# Minibinder variants against an Acidimicrobiia ATP-binding protein

The target is an ATP-binding protein from Acidimicrobiia, possibly a single domain of it.

Target sequence: MSGVANHTIEIEIPPRPDYVSLVRVVVAAAAELDPSLEPPRVDDLRVAVSEATTNAIQAHIRSGCTRPVRVSCQRSGGQVSVVVSDEGPGFDADALLQATPSDTPVRLGRESGMGISIMRALADESSIDSGPHGTDVHLRFEQP

Starting binder: MPKDSIRLYAKDPKQFEKFKKKLSKKLKKAKKKGNGDDSVVAIIEILKKMLEKSSKKPDKYLEFELDV

Backbone model:
């Protein structure tokens, strides 16, 4: 049955670090629905989503935004796509994503720079849409 | 301090029922192991109660508030 791709689960949490653990449990449960990602891929997803969610929470904290952080998990044909959305101040995602490993030692020491590197390393595909509206982090995980 | 609000949503009610069952199993395991701090355990307990109540009413989402 092609077209059963619309298994979307979404959670909205307050912008508080306490809730990162809840997001991990929720996204793992979503990723383990049939057809389940293999356990190592679920582990990669948990880590990548934790980094993205932490970044989103920090963006809200820094700007005083009390609105929820949103995490959407969509399942399609043996793959899982996750979007983490915040309404905090944006940043130039193109500059960060296009940076070579050798040109930003100071950026590698920043939390957002480290988290982006981890997400790119663990997800099969990643992209970031950031601007004055906030940030949407897109991550995709597939079975090998 | 405002109450914290958490919302879980699914596009398809049938998939939400399957998701709720999977989530309940994971929450049960997490509580039994004692993983996480006290605030996470409290959140897990509230979610379990809301999941039990929702099994009696088909719905696309659950929403609950915490006093913090």
């Amino acid at each position: 049955m092609s077209g059963v791709a619309n298994h979307t689960i979404e959670i909205e949490i307050p912008p508080r670090p306490d809730y990162v653990s809840l997001v991990r449990v929720v996204v793992a449960a979503a990723a383990e629905l049939d057809p389940s990602l293999e356990p190592p891929r679920v582990d990669d997803l948990r880590v990548a989503v934790s980094e993205a969610t932490t970044n989103a929470i920090q963006a809200h904290i820094r700007s005083g935004c009390t609105r929820p952080v949103r995490v959407s998990c969509q399942r399609s044909g043996g793959q899982v796509s996750v979007v983490v959305s915040d309404e905090g101040p944006g940043f130039d995602a193109d500059a960060l994503l296009q940076a070579t490993p050798s040109d930003t030692p100071v950026r590698l020491g920043r939390e957002s720079g480290m988290g982006i590197s981890i997400m790119r390393a663990l997800a099969d595909e990643s992209s970031i849409d950031s601007g004055p509206h906030g940030t949407d982090v897109h991550l995709r995980f597939e079975q090998p | 301090m405002p109450k914290d609000s958490i919302r879980l949503y699914a596009k398809d009610p049938k998939q939400f029922e399957k998701f709720k069952k999977k989530l309940s199993k994971k929450l049960k395991k997490a509580k039994k192991k004692g993983n996480g701090d006290d605030s996470v355990v409290a959140i897990i307990e509230i979610l379990k109660k809301m999941l039990e109540k929702s099994s009696k009413k088909p719905d696309k989402y659950l929403e609950f508030e915490l006093d913090v």

All structures are predicted, and each effect comes from comparing computed interfaces rather than from measurement.

## The strand pairing and its surroundings

The first variant combines K11S, Q15L, K18R and L47F, and the modelled interface improves. Ser11 keeps the loop's backbone pairing with target Thr8 and adds hydrogen bonds to the backbone of target Asn6 and Thr8. Leu15 trades a hydrogen bond to target His7 for nonpolar contact with His7 and Ile9. Arg18 stays peripheral, and Phe47 meets target Leu22 as leucine did. A closer fit around the target strand may explain the gain, and this variant becomes the parent sequence.

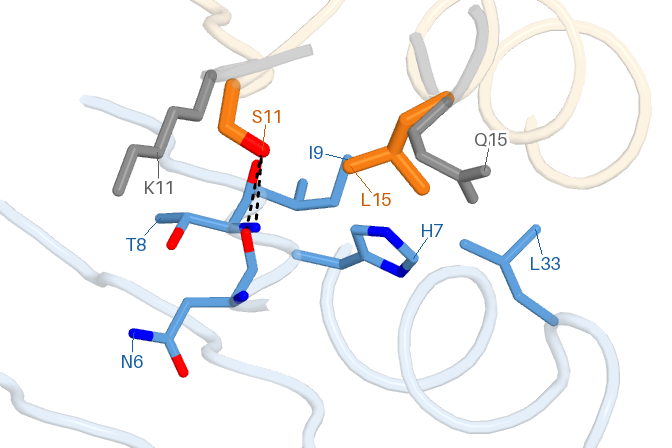
K11S and Q15L near target Asn6, His7, Thr8 and Ile9, with old side chains gray, new ones orange and target residues blue. Here and below, any dashes link polar atoms that lie close in one sampled model; only those that persist from model to model count as bonds in the text.

With Y9K, S24I and S39I, predicted affinity rises. Lys9 retains the backbone bond to target Glu10, and its positive charge plausibly suits this acidic strand. Ile39 still touches target Asp18, without serine's hydrogen bond, while position 24 remains off the interface. All three mutations are carried forward.

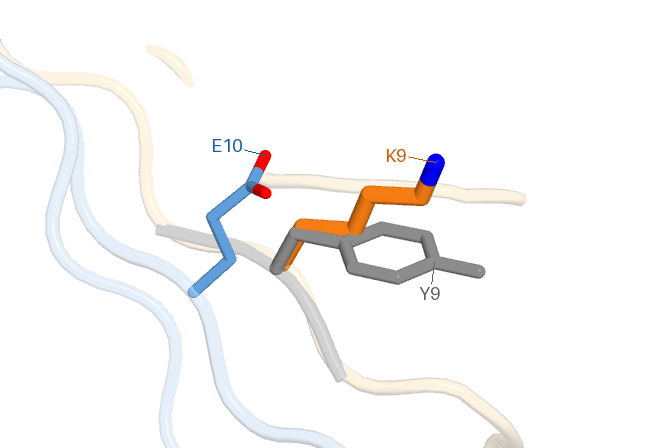
Y9K beside target Glu10.

## The binder helices and their neighbours

K22Y, L23Q and A30I together are expected to hurt severely. The complex can no longer be modelled reliably. In the parent sequence, Lys22 lies against target Ala29 and Glu32, Leu23 covers target Val25, Val26 and Ala29, and Ala30 only grazes that helix. A polar glutamine may be a poor match for such a hydrophobic patch.

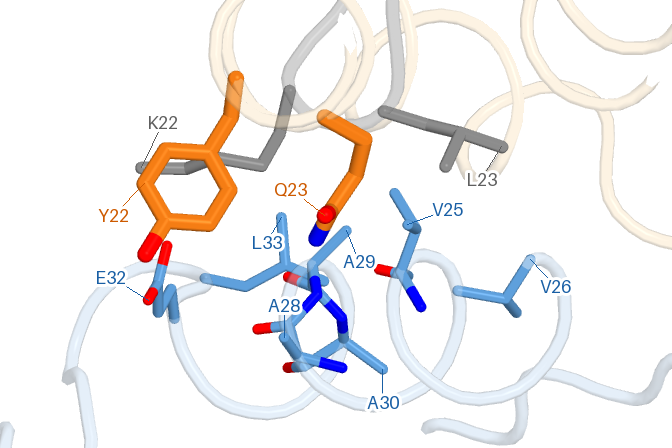
L23Q and K22Y, overlaid on the earlier pose, near target Val25, Val26, Ala29 and Glu32.

The modelled interface deteriorates sharply with L8E, L15M, A30S and I39Y, leaving no dependable binding geometry. Leu15 had rested on target His7, Thr8 and Ile9, and Ile39 on target Asp18. Leu8 and Ala30 made only marginal contact, but a glutamate at position 8 could disturb the binder's core or repel the acidic target strand.

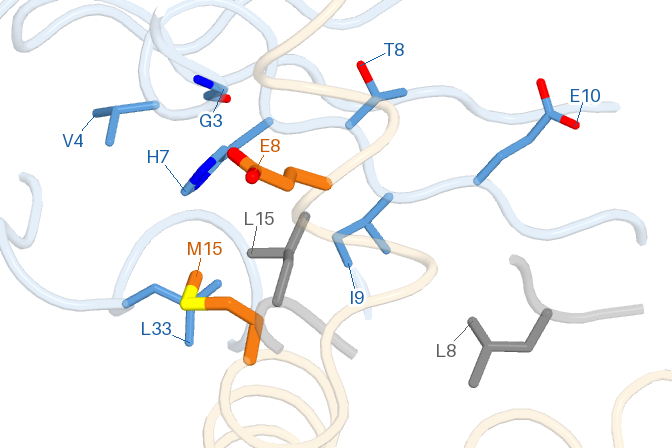
L15M and L8E, superimposed on the earlier pose, near target His7, Thr8, Ile9 and Glu10.

Predicted affinity falls steeply for D4Y, L23Y and I39L, and the binder's placement becomes uncertain. Asp4 had formed a salt bridge with target Arg16 and a hydrogen bond with target Tyr19, and tyrosine cannot supply that charge. Tyr23 may also be too bulky for the Val25 patch on the target, while Leu39 is a milder change beside target Asp18.

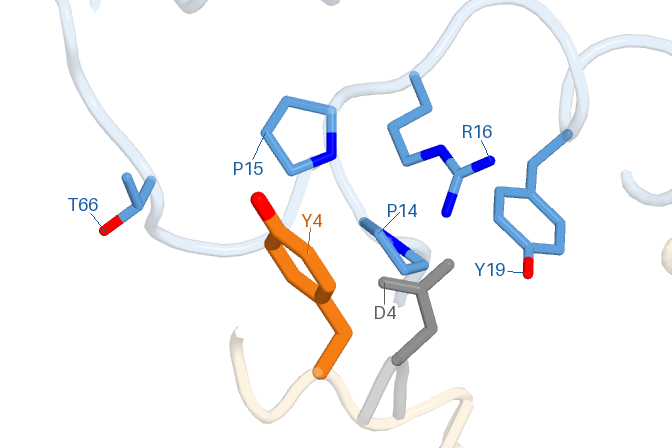
D4Y near target Pro14, Arg16 and Tyr19.

## Strand 1 and the adjoining contacts

Introducing S5I, I6L and F16M is expected to help. Leu6 keeps contact with target Tyr19 but shifts from target Ile11 to Pro14, and binder Arg7 gains a salt bridge to target Glu12. Ile5 only brushes the target and Met16 has no stable contact, so any contribution from them is probably indirect, perhaps through isoleucine's preference for strands. This variant becomes the parent sequence.

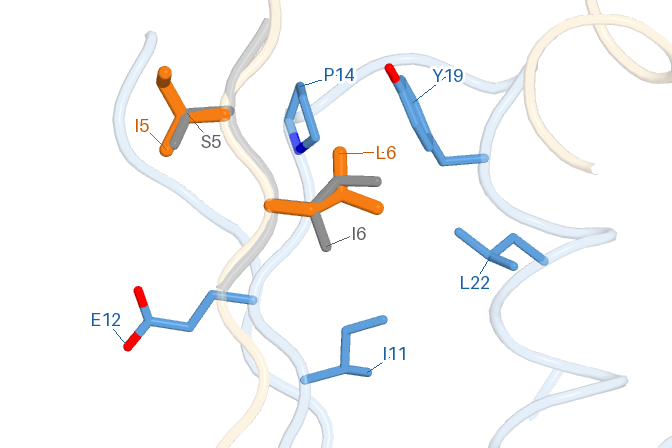
I6L and S5I near target Ile11, Glu12, Pro14 and Tyr19.

Under R7M, F19H, K26A and F47Y, the modelled interface deteriorates greatly. No trustworthy arrangement remains. The mutations remove the charges that paired Arg7 with target Glu12 and Lys26 with target Glu32. They also add polarity where Phe19 sat among target Ile9, Val26, Ala29, Ala30 and Leu33, and where Phe47 met target Leu22.

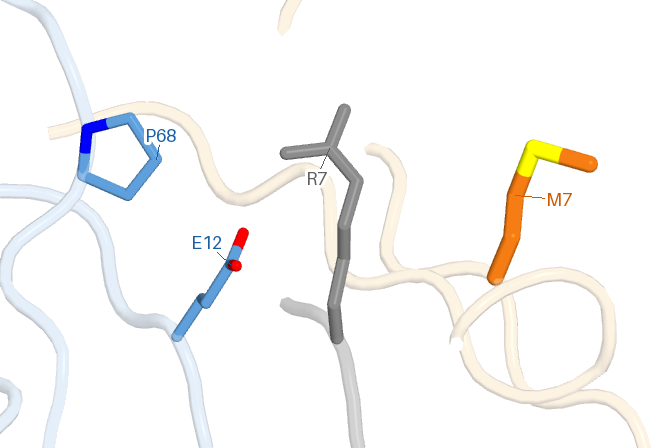
R7M, placed on the earlier pose, near target Glu12 and Pro68.

S11H, L27H and V68D bring a large fall in predicted affinity. His11 keeps the backbone pairing with target Thr8 but loses serine's additional hydrogen bonds. His27 gives up leucine's contact with target Val25, and binder Phe19 withdraws from target Ala29, Ala30 and Leu33. A new salt bridge from Asp68 to target Arg16 apparently cannot offset these losses.

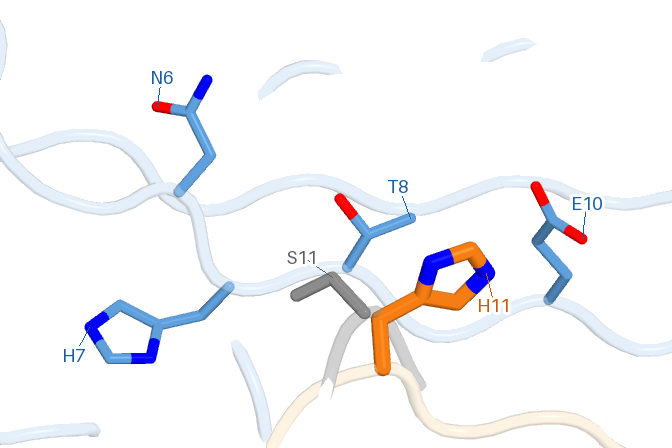
S11H near target Asn6, His7 and Thr8.

The combination of I5T, L6M and D67I is expected to hurt. Met6 still reaches target Tyr19 but no longer Pro14. Thr5 stays marginal and position 67 remains away from the target, so the contacts explain little of the decline.

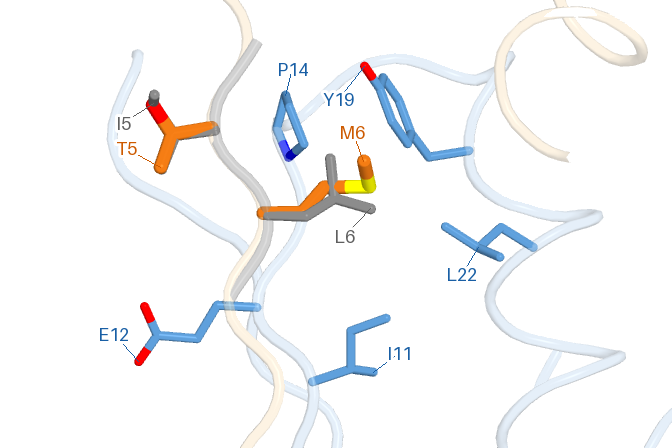
L6M and I5T near target Glu12, Pro14 and Tyr19.

For D4E, R7Y and K26L, predicted affinity falls substantially. Glu4 reproduces aspartate's interactions with target Pro14, Arg16 and Tyr19. Tyr7, however, retains only the backbone bond to target Glu12, and Leu26 loses target Glu32, although binder Lys22 takes over that salt bridge. The missing charge at position 7 is a plausible cause.

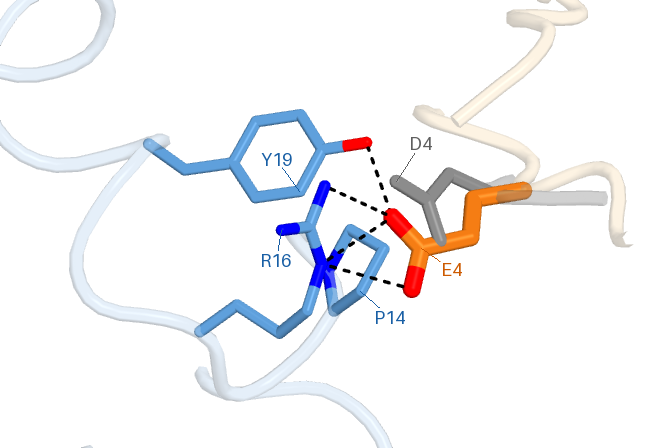
D4E beside target Pro14, Arg16 and Tyr19.

## Position 19 and the acidic target strand

The modelled interface deteriorates markedly with R7Q, F19Y and I43L. Gln7 cannot form the salt bridge to target Glu12. Tyr19 hydrogen-bonds to the backbone of target Val26 but loses nonpolar contact with Val26 and Leu33, suggesting that a hydroxyl fits this pocket poorly. Leu43 keeps only target Leu22, from which binder Phe47 disengages.

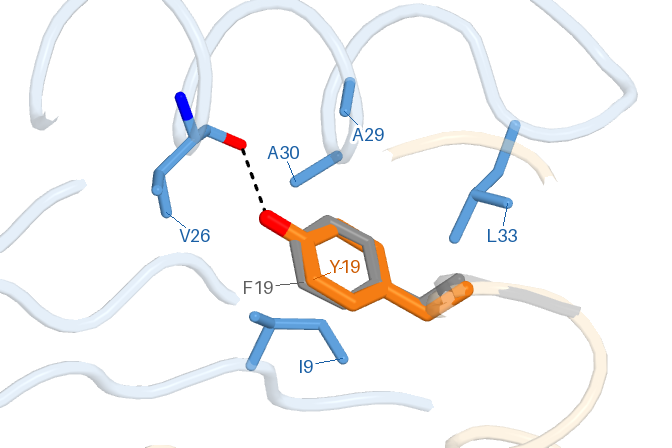
F19Y among target Ile9, Val26, Ala29, Ala30 and Leu33.

Predicted affinity also falls with I5L, R7E and V68R. Leu5 remains peripheral, while Glu7 now sits near target Glu12 and Arg68 near target Arg16, both like-charge pairings. Repulsion may contribute, as may the loss of binder Ser11's hydrogen bond to target Asn6.

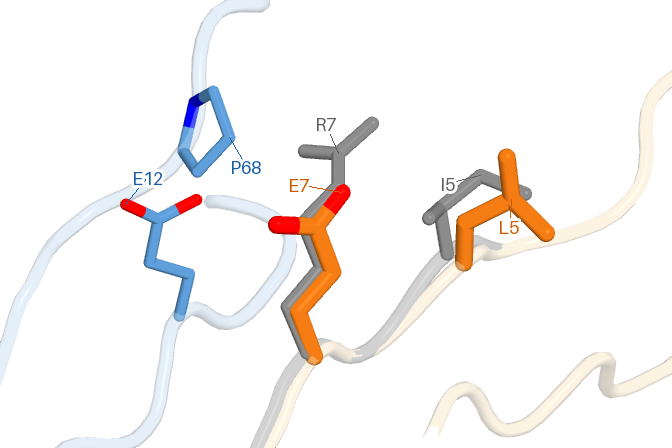
R7E and I5L near target Glu12 and Pro68.

R7G, S11A and F19A are expected to hurt badly, and the model finds no convincing complex. The variant strips away the salt bridge to target Glu12, the hydroxyl beside target Asn6 and Thr8, and the ring that filled the hydrophobic pocket. Glycine may also loosen the binder's strand.

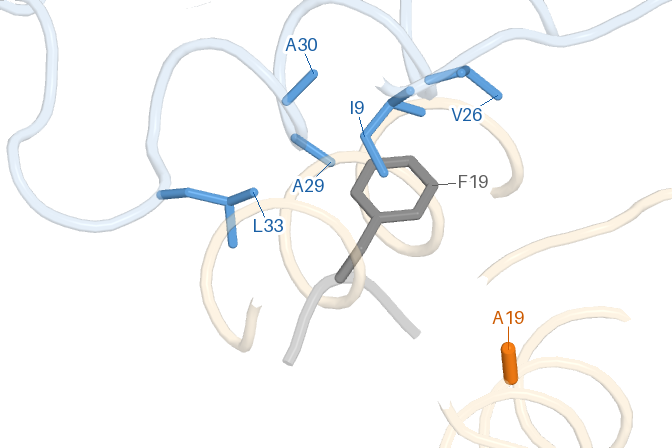
F19A, overlaid on the earlier pose, among target Ile9, Val26, Ala29, Ala30 and Leu33.

With L6V, F19V, K22L and L66S, the modelled interface deteriorates. Val19 reaches only target Ile9 and Leu33, probably underfilling the pocket. Leu22 exchanges target Glu32 for Leu33, Val6 moves from target Pro14 to Ile11 and Leu22 while keeping Tyr19, and position 66 stays marginal.

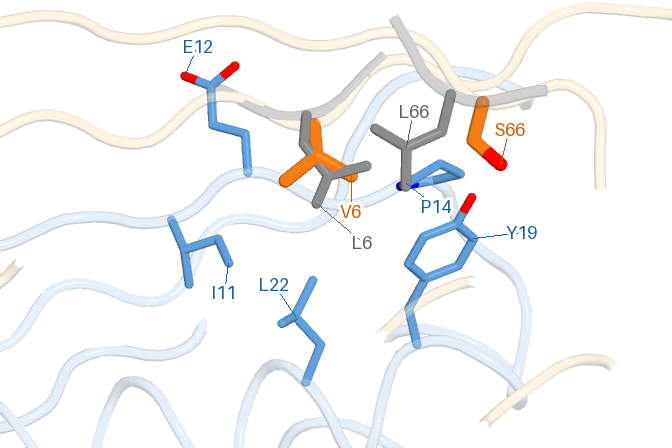
L6V and L66S near target Ile11, Pro14, Tyr19 and Leu22.

## Strand 1 and the polar rim

Predicted affinity falls drastically for R7Q, K22A, K26P and L66P, with no reliable docking geometry. The basic side chains facing target Glu12 and Glu32 are gone. Prolines in helix 1 and strand 2 could also disrupt the binder's fold, since proline lacks a backbone hydrogen-bond donor.

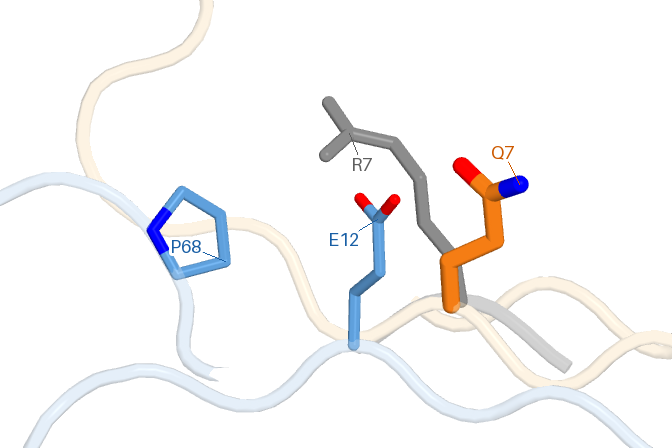
R7Q near target Glu12 and Pro68.

L6P, R7N and K9F are expected to hurt heavily, and the binding mode is again unresolved. In the parent sequence, Arg7 forms a salt bridge with target Glu12, and Lys9 with target Glu10 and Glu12. Both charges disappear, while proline replaces the leucine on target Pro14 and Tyr19 and may distort the paired strand.

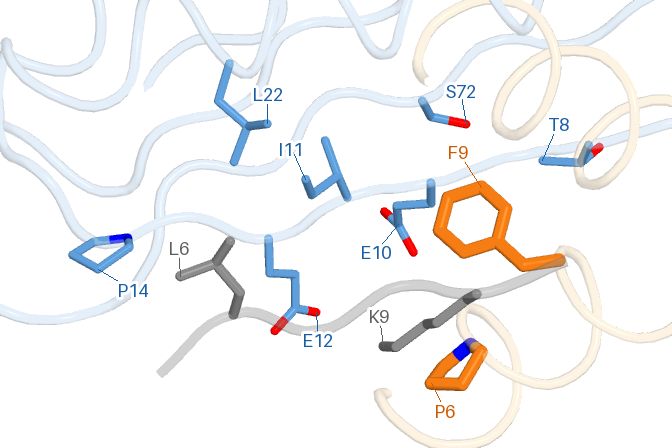
L6P and K9F, superimposed on the earlier pose, near target Glu10, Glu12 and Pro14.

L6V, L15N, K26N and I39E leave predicted affinity essentially unchanged. Val6 again contacts target Ile11, Tyr19 and Leu22. Asn15 trades target Ile9 for hydrogen bonds to His7 and Thr8. Asn26 hydrogen-bonds to target Glu32, and binder Lys22 supplies the salt bridge there. Glu39 pairs with target Arg16 but lies close to the like-charged Asp18. Gains and losses may cancel, and the parent sequence is retained.

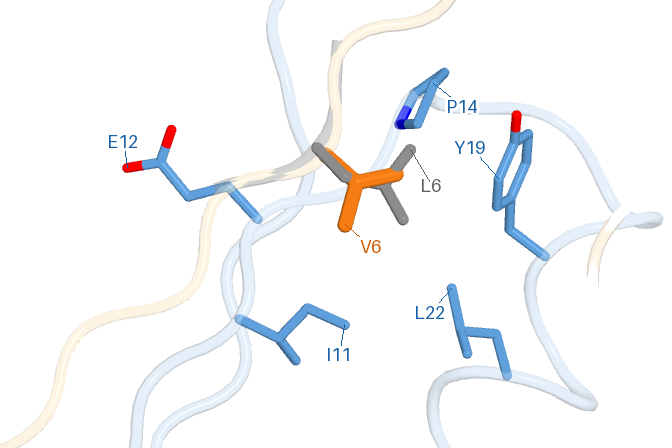
L6V near target Ile11, Tyr19 and Leu22.

## What the predictions favor

The best design carries S5I, I6L, Y9K, K11S, Q15L, F16M, K18R, S24I, S39I and L47F. Its interface is modelled with confidence and is greatly improved over the starting binder's.

Final binder: MPKDILRLKASDPKLMERFKKKLIKKLKKAKKKGNGDDIVVAIIEIFKKMLEKSSKKPDKYLEFELDV

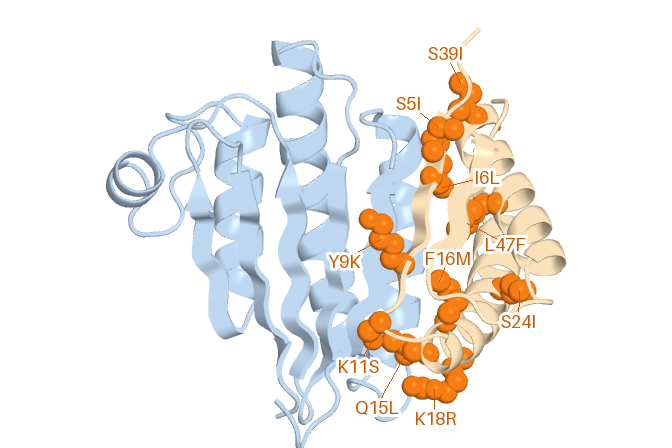
The final complex, with the target pale blue, the binder pale orange and side chains that differ from the start as orange spheres.

Because mutations always came in groups, individual preferences are inferences. The predictions favor a binder strand paired with target Thr8, Glu10 and Glu12, with basic residues at positions 7 and 9 and serine at 11. Position 4 suits an acidic side chain facing target Arg16 and Tyr19, and position 6 an aliphatic one against Tyr19.

On the target's hydrophobic face, the models favor Phe19 in the pocket between Ile9 and the helix, Leu23 and Leu27 over Val25, and Ile43 and Phe47 against Leu22. A lysine at binder position 22 or 26 can pair with target Glu32. Positions 15, 26 and 39 accept polar replacements in at least one combination.

Every variant that replaces Arg7, Phe19 or Leu23 fares worse in the models. The predictions also argue against polar groups on the hydrophobic face, an acidic residue opposite target Glu12, a basic one beside target Arg16, and prolines within the binder's strands or helices.